A tryptophan on a helix of the target, a BON domain-containing protein, is the landmark of this binding site. The same helix carries a pair of methionines and several charged residues, and a loop and a strand lie alongside.

The target sequence is: MRGVANHLELRPAVEPKDVQRQIVAALHRIATIDAGHVKVEAIGGTVALEGTVHSWAERMAAERAAWMAPGVTHVTNRVTIDSSPVP

The starting design, a helical minibinder of 68 residues, is: SSEEEEKIEEEILKAMRKISELHEKKGGTGKLFAKAKKAWVALEEDPEEAKKMLKEVEKEVEEEEKKG

Computed backbone of the complex, before any changes:
């Protein structure tokens, strides 16, 4: 019987790739954000957001997604707002 | 109104950043992060409850900042 380590850890350690994946998934659920234009980097408890959105509301929603991810204690939001019309 | 909800969300974001600064200085901030996140969840259904929770978070942050 070998499940002792996994069974005793009901909350597995948070991995940077798991945090990044959760934030990217949350961004995809925000219909107004093109997830391909927002980049997410996660290192330890720090998340960096970069890229472009179309409004303050979108920028705040992206930062919210980062803060809500488990294990996150710092977010650097470098997302810019580009409200220019795009055909 | 959605304008008021946007203002509350902006204030929650400010609180999160202040909690992060406290975390870097002294740690022990898990309850503050959790309470601020609960305010975000409340904002979707009850903006007045979210505002109350945010004010509690802001008070606790100020108290921790004064402790040095």
């Amino acid at each position: 019987m070998r499940g002792v380590a996994n069974h005793l850890e009901l909350r597995p350690a948070v991995e940077p790739k798991d945090v990044q994946r959760q934030i990217v998934a949350a961004l995809h659920r925000i219909a107004t954000i093109d997830a391909g234009h927002v980049k997410v980097e996660a290192i330890g408890g720090t998340v960096a957001l970069e890229g472009t959105v179309h409004s303050w509301a979108e920028r705040m929603a992206a930062e919210r997604a980062a803060w809500m991810a488990p294990g996150v204690t710092h977010v650097t939001n470098r997302v810019t707002i580009d409200s220019s019309p795009v055909p | 109104s959605s304008e008021e909800e946007e203002k509350i969300e902006e204030e929650i974001l400010k609180a999160m950043r202040k909690i992060s600064e406290l975390h870097e200085k002294k740690g022990g901030t898990g309850k503050l992060f959790a309470k601020a996140k609960k305010a975000w969840v409340a904002l979707e259904e009850d903006p007045e409850e979210a505002k109350k929770m945010l004010k509690e978070v802001e008070k606790e942050v100020e108290e921790e900042e004064k402790k040095g």

Every structure and every change in binding described here is computed, not measured.

The tryptophan is target W67, and binder residues M16, S20, F33 and W40 gather around it while K37 hydrogen-bonds to its backbone. Binder E6, E10 and L13 lie against target M60, and binder R17 forms a salt bridge with target E63. Each round edits the baseline, the best design so far, beginning with this one.

Round 1 makes the edits E24N and F33S, which are predicted to be severely damaging. In the baseline, E24 hydrogen-bonds to target H74, and the ring of F33 rests against target W67 and T73. The variant cannot be placed reliably on the target, plausibly because serine supplies so little of that nonpolar surface.

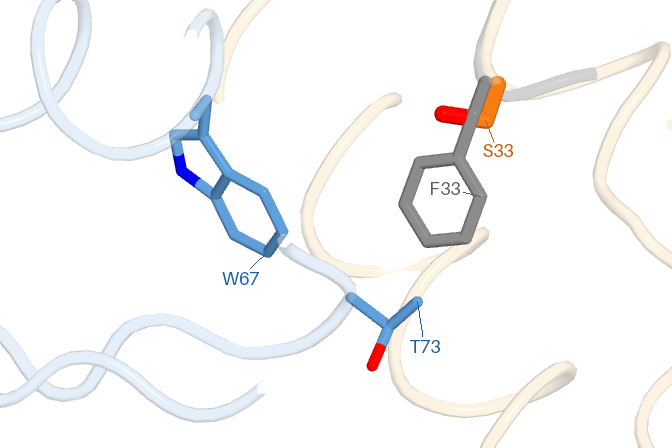
F33S overlaid on the baseline pose near target W67 and T73, with the old side chain gray, the new one orange and target residues blue. Dashes in these pictures mark polar contacts in a single prediction; a bond that most other predictions lack is treated as absent in the text.

Round 2 pairs E24N with F33T, and the prediction is again severely damaging. Threonine adds a methyl group but remains far smaller than phenylalanine, and no convincing binding mode emerges. Since both rounds include E24N, neither separates the lost ring from the lost charge.

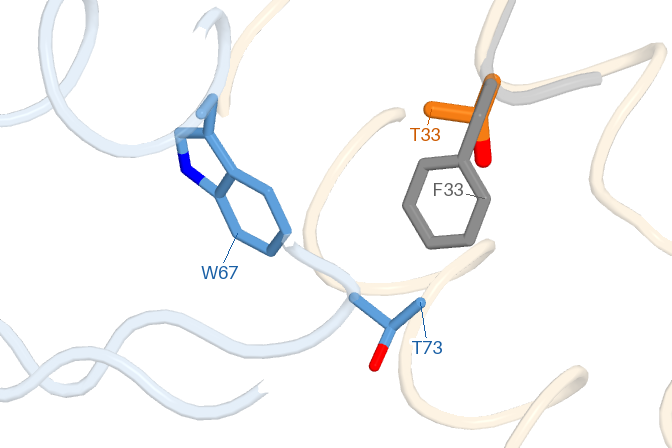
F33T overlaid on the baseline pose beside target W67 and T73.

Round 3 tries L13N and H23T, a pair predicted to be damaging. N13 keeps leucine's contact with target M60 and hydrogen-bonds to E63, while T23 still touches target T73. Elsewhere, binder E10 reaches target W56, and binder S20 loses its hydrogen bond to target H74. A polar amide may be a poor trade for leucine beside a methionine, even when it finds a partner.

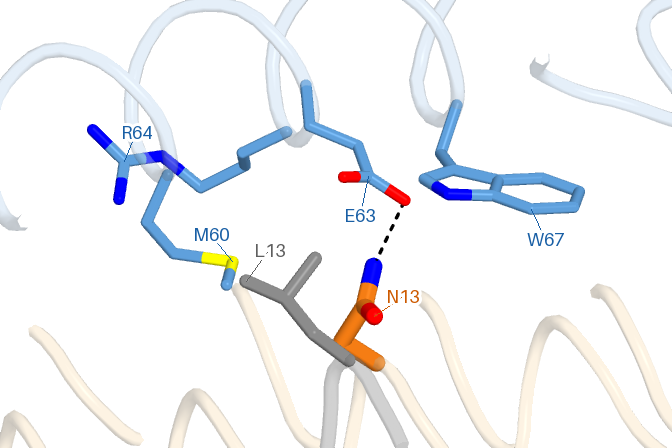
L13N among target M60, E63, R64 and W67.

In round 4, E9I, L13W, M16V and R17Y together are predicted to be highly damaging. Tyrosine cannot reproduce the salt bridge from R17 to target E63, tryptophan may crowd the space by target M60, and valine has less reach toward W67 than methionine. Without a dependable model of the complex, these remain inferences.

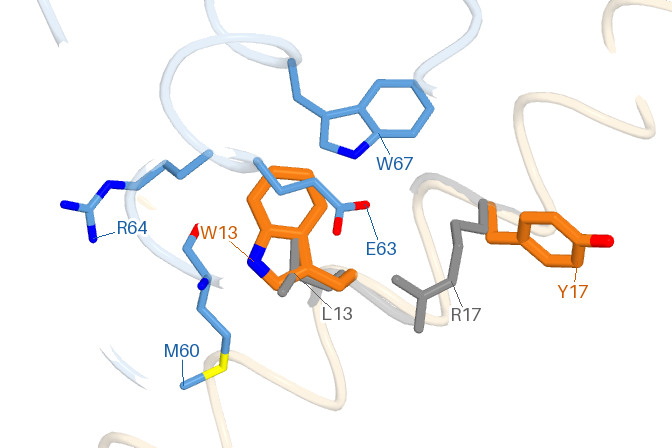
L13W and R17Y superimposed on the baseline pose, with target M60, E63, R64 and W67.

Round 5 combines L13H, S20H, H23N and W40E, with a strongly damaging predicted effect. The small S20 had fitted against target W67 while hydrogen-bonding to H74 and the backbone of T73, so histidine may be too bulky there. W40E puts a charge where a ring met target R64, W67 and M68. How this variant would sit is unresolved.

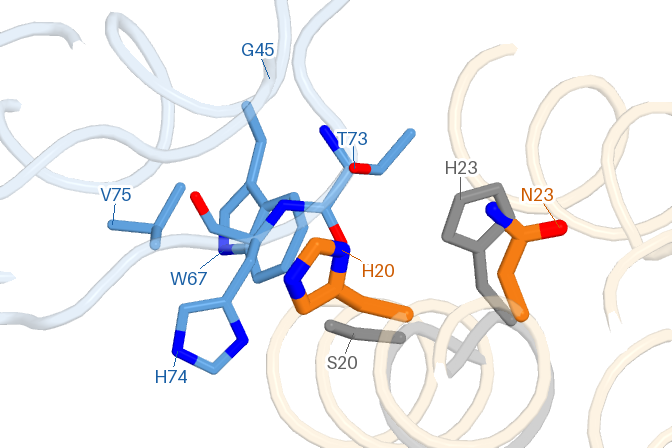
S20H and H23N on the baseline pose, near target W67, T73 and H74.

Round 6 brings E10R, L13R, K37E and W40L, also predicted to be severely damaging. Arginines replace residues that lay on target M60, possibly bringing positive charge too near target R59 and R64. The other edits alter side chains that met W67 and M68, and the modelled placement is too uncertain to single out a cause.

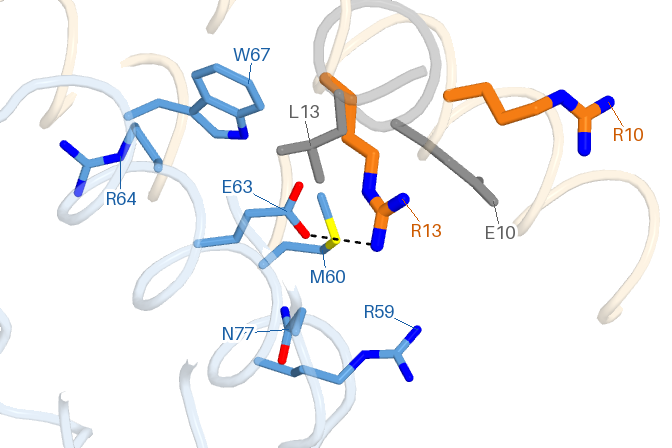
L13R and E10R with target R59, M60, E63 and R64.

Round 7 introduces A15T and W40M, which are predicted to be advantageous. Position 15 makes no lasting contact before or after. M40 keeps the contacts with target R64 and M68 but gives up W67. Meanwhile binder L13 gains contact with R64, and binder K37 hydrogen-bonds to the backbone of target A69. A slimmer, flexible side chain may let the helices settle better, although A15T could contribute. Both edits join the baseline.

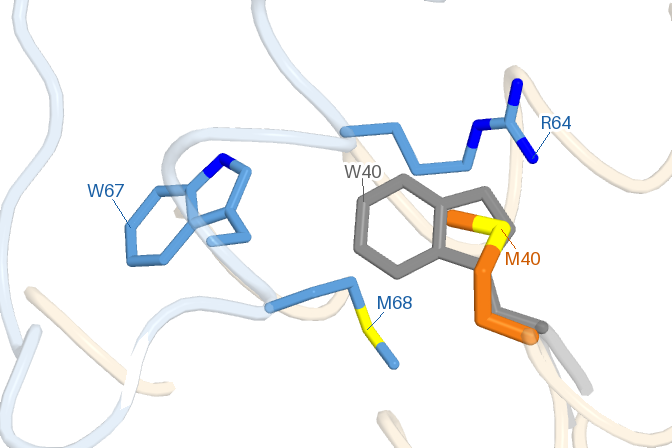
W40M beside target R64, W67 and M68.

The edits of round 8, E9K, E10M, L13V and S20N, are predicted to be very damaging. In this baseline E9 touches target M60 and forms a salt bridge with R64, so lysine would turn attraction into repulsion. Valine shortens position 13, and asparagine enlarges position 20 next to target T73. No trustworthy complex is available to tell these effects apart.

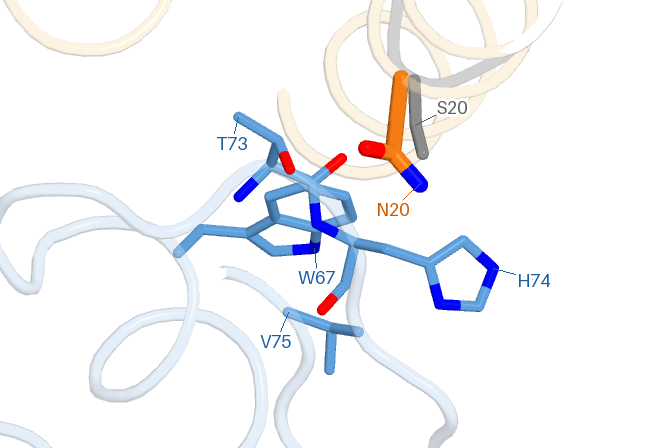
S20N overlaid on the baseline pose, with target W67, T73, H74 and V75.

Round 9 tests E45N and D46S, which are predicted to be tolerated, with essentially no change. Neither position, at the end of the second helix and in the following loop, engages the target steadily in either form. The baseline stays as it is.

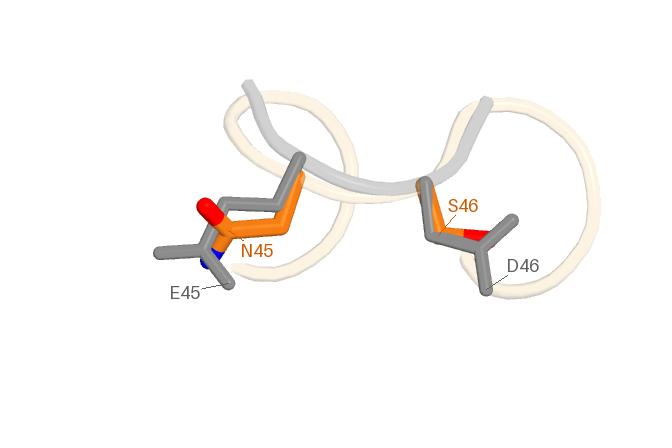
E45N and D46S, with no target residue near enough to show.

For T29V and V57I in round 10, the prediction is neutral. These residues, on the second and third helices, stay out of regular contact with the target, and the edits are not kept.

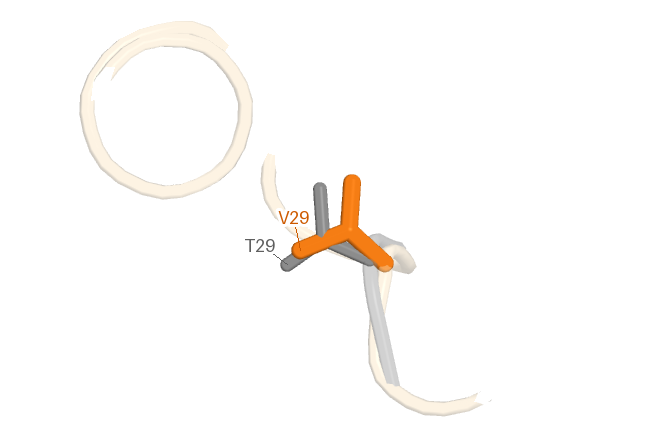
T29V, with no target residue in range.

Round 11 makes E9L, E11R, E45N and G68Q, and the set is predicted to be advantageous. Only position 9 contacts the target: leucine gives up the salt bridge and lies against target M60 and R64. Arginine has a hydrocarbon stem, so a nonpolar neighbour could suit both residues, though this round does not isolate L9. The gain comes even as binder L13 loses contact with R64, S20 loses contact with W67, and R17 comes close to the like-charged target R59. All four edits carry forward.

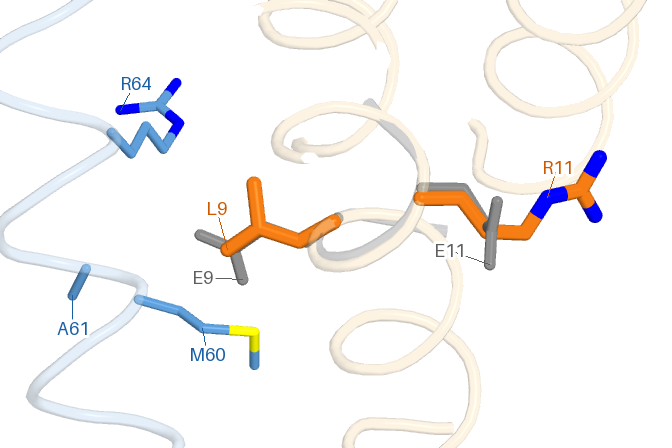
E9L and E11R with target M60, A61 and R64.

Round 12, with E6I, M16V, R17K and K37M, is predicted to be severely damaging. The original side chains met target M60, W67, E63 and M68 respectively, and the variant finds no clear docking arrangement. M16V recurs from round 4, which hints that reach toward W67 matters, but it is never tested alone.

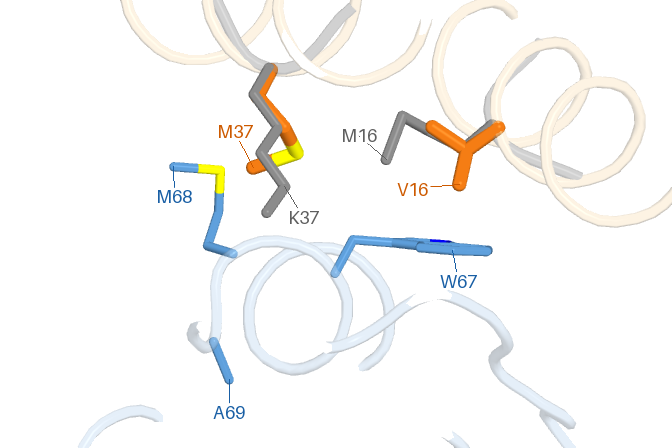
K37M and M16V placed on the baseline pose near target W67, M68 and A69.

Round 13 applies L9K and V57I, and the predicted result is highly damaging. K9 still lies along target R64, but sets positive charge beside it and no longer covers M60. The salt bridge from binder E44 to R64 disappears, as does the contact of binder E6 with M60, and new packing by L13 and S20 does not compensate. Since V57I was tolerated in round 10, lysine is the likely cause: glutamate can pair with R64 and leucine can rest on it, whereas lysine should repel it.

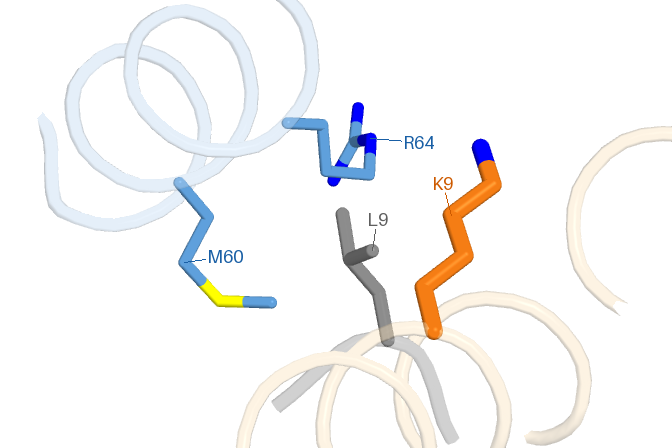
L9K next to target M60 and R64.

In round 14, K37I and V41P are predicted to be strongly damaging. K37 had leaned on target M68, while V41 only grazed R64 and M68. Proline lacks the backbone NH needed for helical hydrogen bonding and may distort the second helix, though the variant's position is too uncertain to check this.

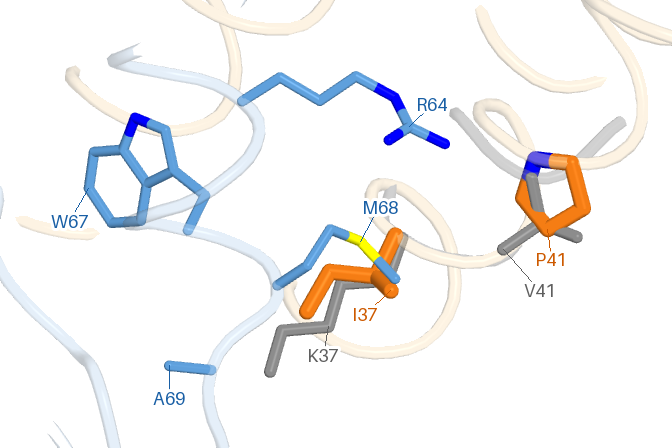
K37I and V41P on the baseline pose, with target R64, W67, M68 and A69.

Round 15 groups L13I, R17K, F33I and A34K, a combination predicted to be very damaging. I13 retains contact with target M60 and E63, K17 retains the salt bridge, and K34 has no steady partner. I33, however, only brushes target W67, V72 and T73. Binder E6, H23 and K37 lose their packing, although K37 gains a hydrogen bond to the backbone of V72. As in rounds 1 and 2, the missing ring is a reasonable suspect.

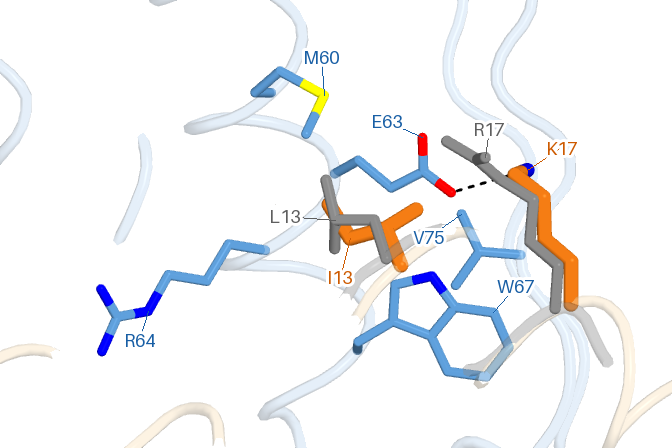
L13I and R17K among target M60, E63, R64 and W67.

Round 16 puts T29V with D46S, and the pair is predicted to be tolerated, leaving binding about the same. Neither residue settles against the target. Binder S20 regains contact with W67 without evident benefit, and the baseline stands.

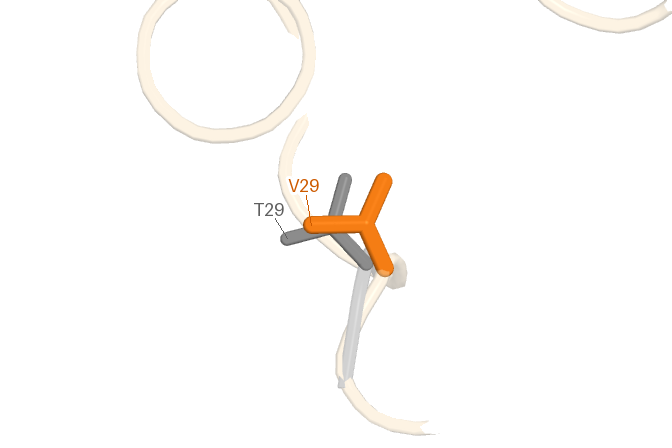
T29V, with no target residue close enough to appear.

The best design is therefore the one from round 11. It carries E9L, E11R, A15T, W40M, E45N and G68Q, and is predicted to bind better than the start, with a confidently modelled interface.

Its sequence is: SSEEEEKILERILKTMRKISELHEKKGGTGKLFAKAKKAMVALENDPEEAKKMLKEVEKEVEEEEKKQ

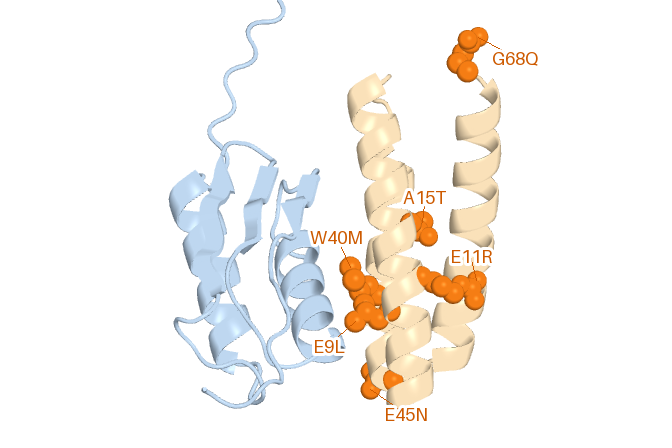
The whole final complex, with the target pale blue, the binder pale orange and side chains that differ from the start as orange spheres.

For this target, the predictions favor nonpolar packing along the helix from M60 to M68. Binder L9 and L13 cover target M60, helped by E6 and E10. Binder M16 and the aromatic F33 meet W67, and a flexible M40 lies across R64 and M68, with the long K37 also on M68. Polar residues complete the fit: binder R17 pairs with target E63, binder E44 pairs with target R64, and a small S20 hydrogen-bonds to the backbone of target T73, which binder H23 also touches.

The clearest thing to avoid is positive charge at binder position 9, beside target R64. With less certainty, because the edits came in groups, the predictions also disfavor polar or bulky residues at 13, a shorter side chain at 16, a larger one at 20, loss of the ring at 33, and proline within the second helix.